Student: Which surface does this binder cover? The target is an outer membrane protein beta-barrel domain-containing protein.

Target sequence: MKKLSTLMLLIFASLFVNAQKKGTDWVKVGLHAGIPLADTKDTSSVALGVDAKYQFLDLKSFGLGLATGYTHYFKKNDAENIGLLPVAALLRYYPTRRFFLGADVGVGVAFLKEDTKAGFYYRPEIGYHDNKWNIFLFYQGAAVKENNIGAAGVGVNYNILRPVK

Starting binder, 65 residues: SIYFQIKIHYAPFMDTAKELIETIKEYEKAKGDGKKADKLEEEIYFLATINLIEFLLYLKLLQQA

Structure prediction before any mutation:
């Protein structure tokens, strides 16, 4: 997809500018685990995944960027495994130094047994933030066709790129 | 230079916005054709998300200029 390639080039360009101007950017990677809910409550046993986030825009107490990752919904009984890959805008609000409210909103690509579908993706988060760590609770949902692929759980992200002075 | 980076970010953001608008128009024409409408709806979510992220990257560069 040409739009994704263009986006990746723009992200690379943004990171290059960050290195030249004493950066303000965060790059976060991490893991999450959750309990399947909504339409995956009876078909999936556990949801486990990884996060990659790039927070590159600061507007007062708000941070903005993008979030991606992958969540695997492990099958229950005779159902099928589901993979979920989000491409989303990241929004964060910092009411204090150590506390954040966040949401990722965008598109989620669902990998099903015999099909690949995309739908509206959202993931509210609430948690702890410092210079190195984010520890948070989340709910995530992807409205794919007539189903909601959902999970609630906990996650940990580590800031592998942090603002420099 | 930051001004060069601003210039090269504007075109992709605007191009995606134009493609999003055209895709929405196609979707409105395809209402009632379930499979075609479903595919266009997926593309709309995809384009809208990319457009937003492109706009945010553009805003970041304007903030730094």

Tutor: Its two helices lie against the target's N-terminal helix and neighbouring strands, a largely hydrophobic surface with charges at the edges. All structures and binding changes here come from a model's predictions, not from measurements.

Student: Is the starting binder improved by E42T/Y45P/L57I?

Tutor: It appears not; predicted binding worsens sharply. All three sit in the binder's second helix, where E42 meets target K117 and A118, Y45 covers target V107, G119 and F120, and L57 touches target L10 and F56. The variant has no reliable placement. A helix-breaking proline is a plausible culprit, but no mutation is isolated.

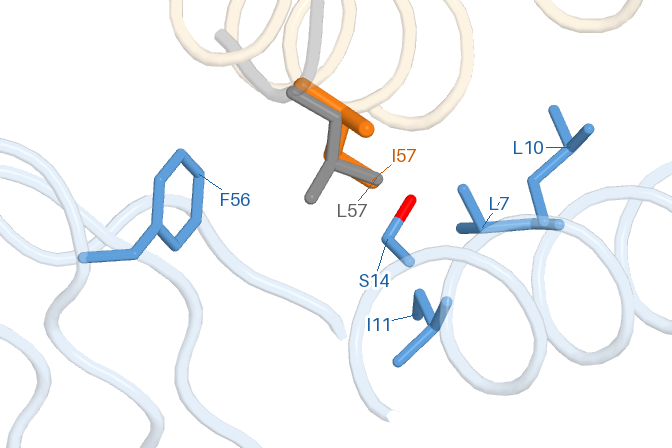
L57I near target L7, L10 and F56, with the old side chain gray, the new one orange and target residues blue. In every panel, a dashed line is a polar contact in that particular model; the text goes by what most predictions agree on, which may be fewer bonds.

Student: Is A37P better, worse or a tie?

Tutor: Better, by prediction, so it becomes the incumbent, our best design so far. Neither residue at this loop position holds a steady target contact. Binder F46 gains target K3, while I50 loses it, D38 loses its salt bridge to target K145, and T49 its hydrogen bond to target V107's backbone. These shifts don't explain the gain; proline may stiffen the approach to the second helix.

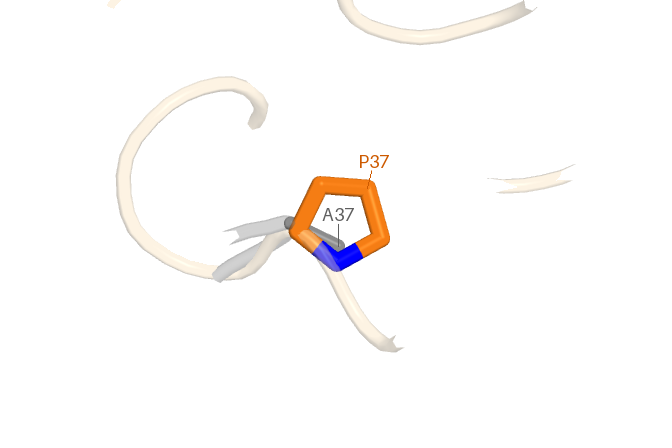
A37P, with no target residue close enough to draw.

Student: Can the T49Y variant out-bind the incumbent?

Tutor: No, it is predicted to fall far short. Binder T49, in the second helix, nestles against target A88 and G106, and with tyrosine the model finds no convincing complex. Such small target residues let the helix come close, probably leaving no room for a ring.

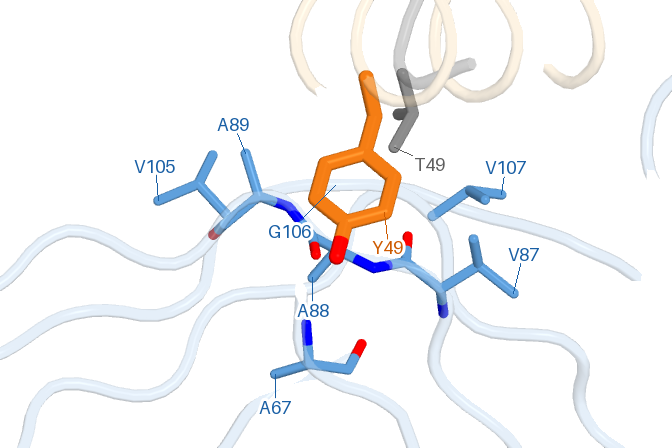
T49Y laid onto the earlier pose, near target V87, A88, G106 and V107.

Student: What's the verdict on T16Q?

Tutor: Unfavourable, with much weaker predicted binding. From the binder's first helix, T16 both hydrogen-bonds to target K3 and rests against it. The glutamine variant cannot be placed with confidence. Glutamine can hydrogen-bond too, so threonine's compact shape may be what matters.

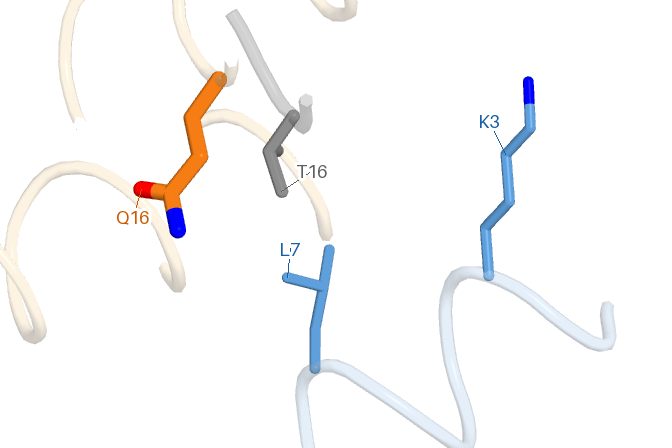
T16Q beside target K3 and L7.

Student: Is complex formation favoured or disfavoured by E19Q?

Tutor: Disfavoured, in the model. Binder E19, a helical turn beyond T16, forms a salt bridge with target K3, whereas glutamine only grazes that lysine. Binder T49 and I50 recover their earlier contacts, and F46 loses K3. With side-chain size almost unchanged, the missing negative charge is the likely cause.

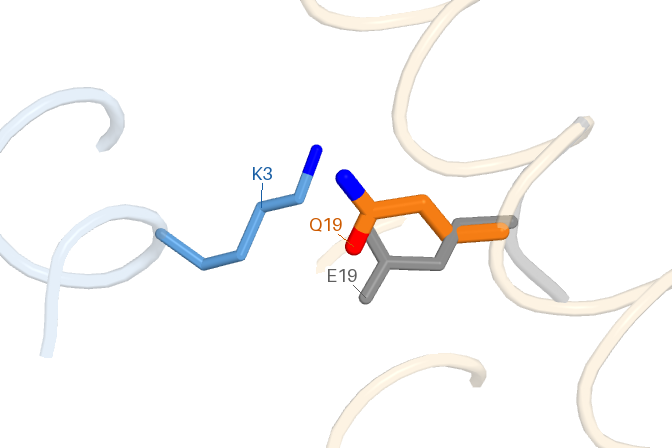
E19Q beside target K3.

Student: What is the net effect of Q5L on the incumbent?

Tutor: A net gain in predicted binding, so Q5L joins A37P. Early in the binder's first helix, Q5 leans on target V17; leucine only brushes target A13 and V17. Binder T49 and K60 gain hydrogen bonds to the backbones of target V107 and S14, respectively, while D15 loses its salt bridge to target K3. Leucine may suit these nonpolar neighbours, though its light contact is an incomplete explanation.

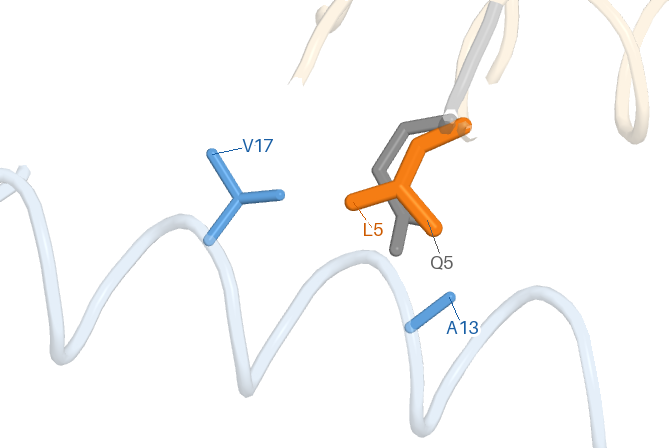
Q5L near target A13 and V17.

Student: Does K60W improve the binder?

Tutor: It appears not; modelled binding drops steeply. Late in the second helix, binder K60 hydrogen-bonds to target S14 and Y54, forms a salt bridge with target D25 and lies along target F56. No dependable pose remains with tryptophan, which presumably cannot replace a flexible chain with a charged tip.

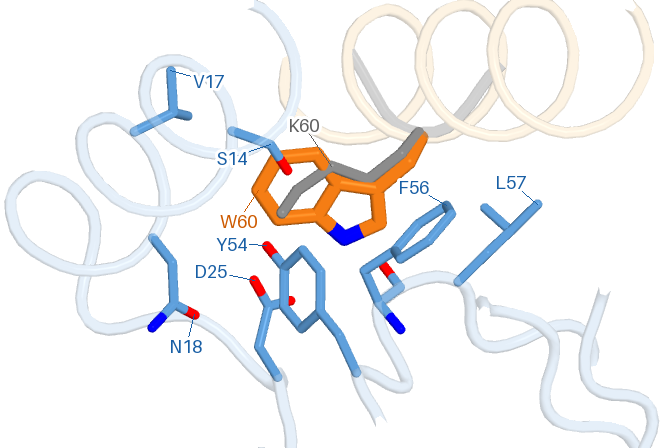
K60W laid onto the earlier pose, near target S14, D25, Y54 and F56.

Student: How would you tag F46Y: better, worse or tie?

Tutor: Worse, and by a wide predicted margin. Binder F46 reaches from the second helix to target K3 and L4. Tyrosine adds only a hydroxyl, yet the docking becomes uncertain. That group may crowd the site or be buried without a partner.

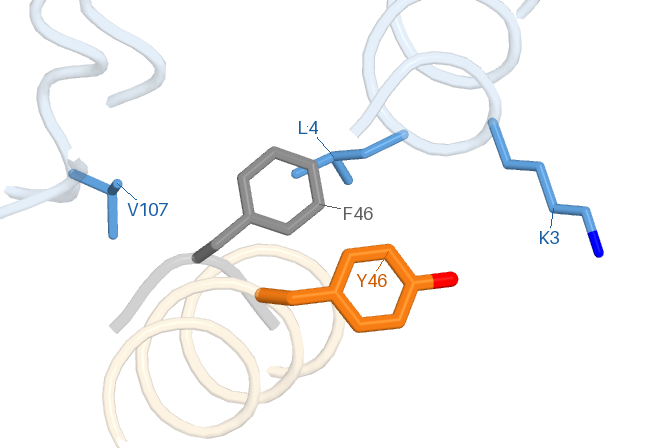
F46Y near target K3, L4 and V107.

Student: Can H9N out-bind the incumbent?

Tutor: No, the prediction is about a tie, and the incumbent stays. Binder H9, in the first helix, touches target L10 and hydrogen-bonds to its backbone. Asparagine keeps only a faint contact, suggesting that the histidine's interactions contribute little.

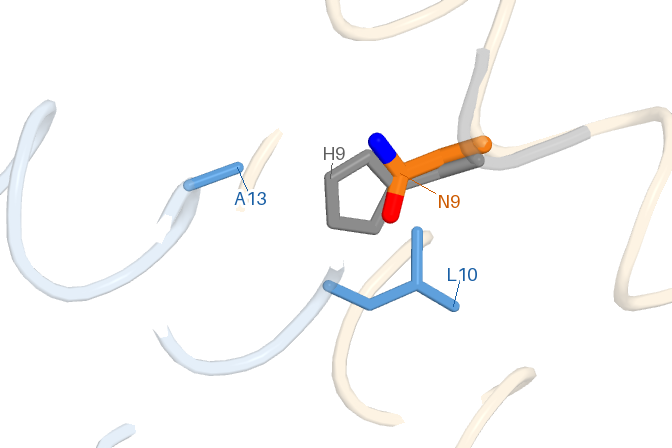
H9N near target L10 and A13.

Student: And the verdict on L52W?

Tutor: Unfavourable: binding is expected to be far weaker. Binder L52, midway along the second helix, sits against target A89 on a strand. The tryptophan variant finds no settled position. Both residues are hydrophobic, so excess bulk is the likelier problem.

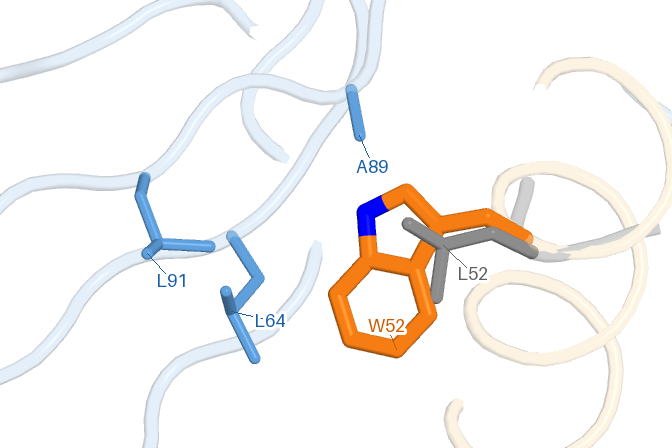
L52W laid onto the earlier pose, near target L64, A89 and L91.

Student: Does E42R/L47Y/L57V favour or disfavour the complex?

Tutor: It strongly disfavours it, the model predicts. In the second helix, binder E42 contacts target K117 and A118, L47 target K3, and L57 target L10 and F56. The variant yields no trustworthy arrangement. Arginine might repel K117, tyrosine might crowd K3, or valine might reach too short; we can't separate these possibilities.

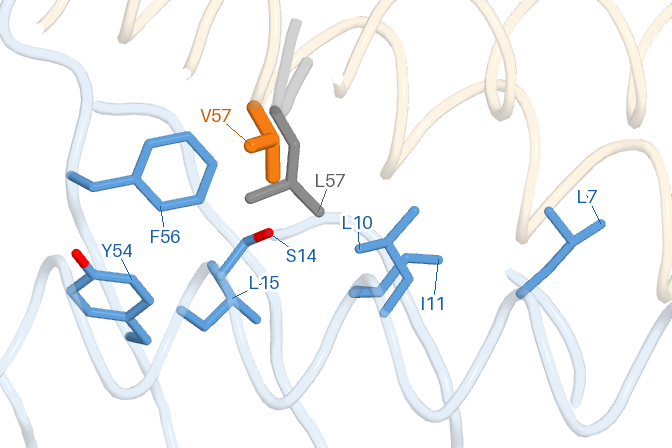
L57V near target L7, L10, I11 and F56.

Student: What net effect does I53M have?

Tutor: A net loss in predicted binding. Binder I53, central to the second helix, fits against target L7, L66 and A89. Methionine keeps L7 and L66 but trades A89 for V87 and A88. Binder T49 loses target A88, while L56 and K60 pick up target L57. The stiffer, branched isoleucine probably fills this hollow better.

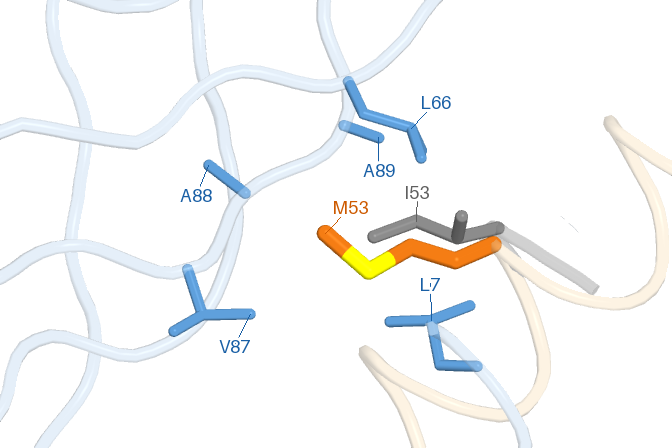
I53M among target L7, L66, V87, A88 and A89.

Student: Is the binder improved by L56Y/L57A/Q63E?

Tutor: It appears not; computed binding is far poorer. Along the second helix, binder L56 contacts target F56 and L64, binder L57 contacts target L10 and F56, and Q63 hydrogen-bonds to target D58's backbone. No credible pose survives. Added bulk, lost hydrophobic surface or an acid near D58 could each contribute.

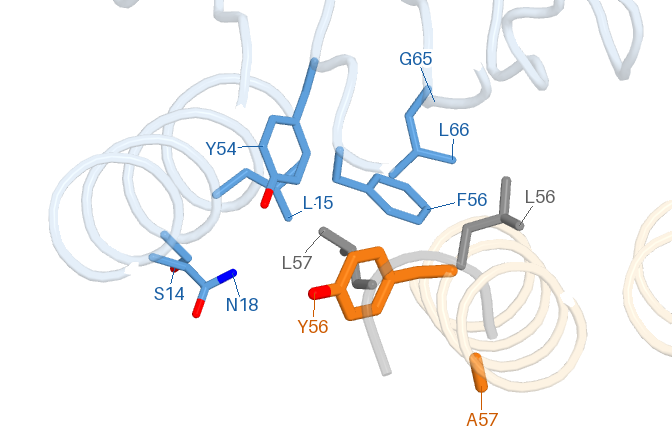
L56Y and L57A near target S14, Y54, F56 and L66.

Student: Better, worse or tie for I2L/I50V/K60A?

Tutor: Much worse, as modelled. Binder I2, in the first helix, skims target V17 and K21, and I50, in the second, skims target K3, L4, L7 and V87. The variant's placement is unresolved. Alanine cannot make K60's polar links to target S14, Y54 and D25, so I suspect that mutation, as K60W also suggests, but the others aren't cleared.

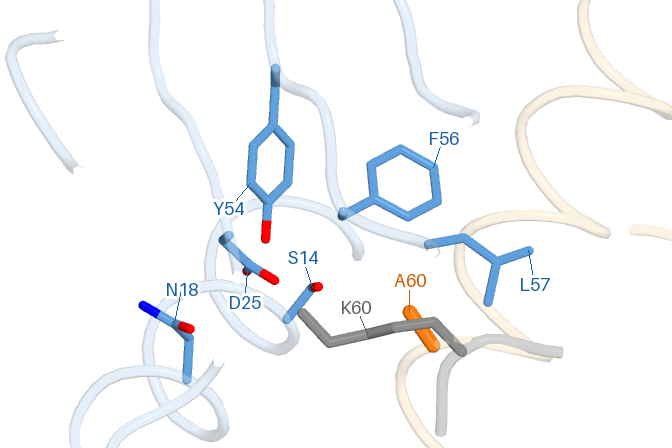
K60A laid onto the earlier pose, near target S14, D25, Y54 and F56.

Student: Can P12I/F13Y/Q64A out-bind the incumbent?

Tutor: Yes, it is predicted to, and all three mutations are carried forward. Binder I12 touches target T6 and L10 as proline does, position 13 has no steady contact either way, and A64 keeps the backbone hydrogen bond to target K21. Binder L5 settles against target A13 and D15 regains target K3, while T49 loses its bond to target V107. Removing proline may steady the first helix, but no single mutation can take the credit.

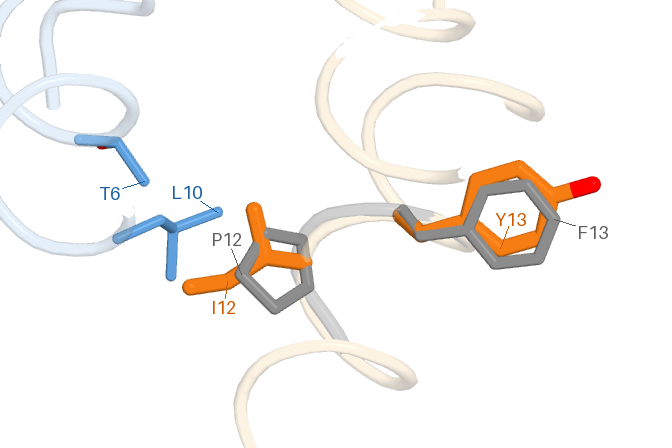
P12I and F13Y near target T6 and L10.

Student: What's the verdict on L56Y alone?

Tutor: Unfavourable, with a large predicted loss. Binder L56 lies against target F56 and L64, and tyrosine leaves the model unsure where the binder goes. A larger ring with a polar tip probably fits this hydrophobic spot poorly. It could by itself account for the L56Y/L57A/Q63E result.

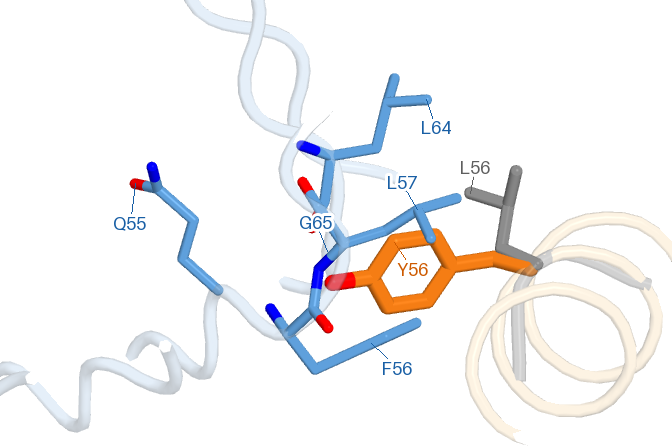
L56Y near target F56, L57 and L64.

Student: Is complex formation favoured or disfavoured by E54V?

Tutor: Neither; it is predicted to be about the same, so E54 stays. This second-helix binder glutamate hardly reaches target L10. Valine makes a firmer contact there, but binder T16 loses its hydrogen bond and packing with target K3. The changes may cancel.

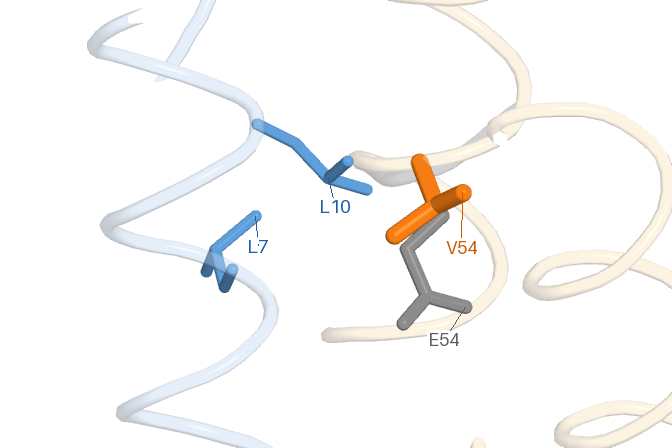
E54V near target L7 and L10.

Student: What is the net effect of H9Q?

Tutor: Essentially no net effect on predicted binding, so H9 stays. Glutamine rests against target L10 as histidine does, while binder L5 loses target A13 and E42 loses a hydrogen bond to target A118's backbone. Together with H9N, this suggests a tolerant position.

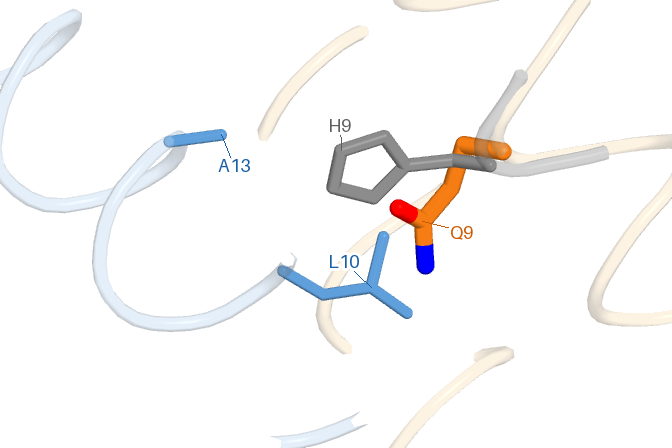
H9Q near target L10 and A13.

Student: Which design is best overall?

Tutor: The one carrying Q5L/P12I/F13Y/A37P/Q64A. It has a confidently modelled interface and far better predicted binding than the start.

Final sequence: SIYFLIKIHYAIYMDTAKELIETIKEYEKAKGDGKKPDKLEEEIYFLATINLIEFLLYLKLLQAA

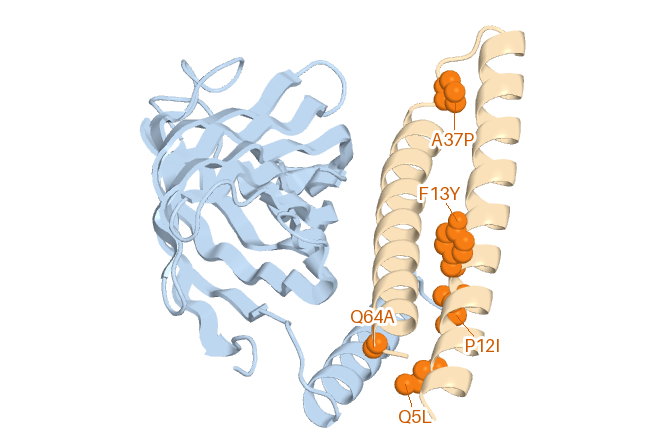
The final complex, with the target pale blue, the binder pale orange and side chains that differ from the start as orange spheres.

Student: So what does this target want from a binder?

Tutor: The predictions favour a closely fitted second helix: F46 against target K3 and L4, a small T49 against target A88 and G106, and aliphatic L52, I53 and L56 over the hydrophobic strands. Binder Y45 and L57 extend that face, though neither is mutated alone.

Around it, they favour specific polar partners: compact T16 and acidic E19 for target K3, and K60 for target S14 and D25. Binder position 9 accepts asparagine or glutamine, and 54 accepts valine. The predicted gains come from the periphery, with leucine at 5, proline in the loop at 37, and P12I/F13Y/Q64A together.

They argue against larger aromatics at binder positions 46, 49, 52 and 56, methionine at 53, glutamine at 16 or 19, and giving up the lysine at 60.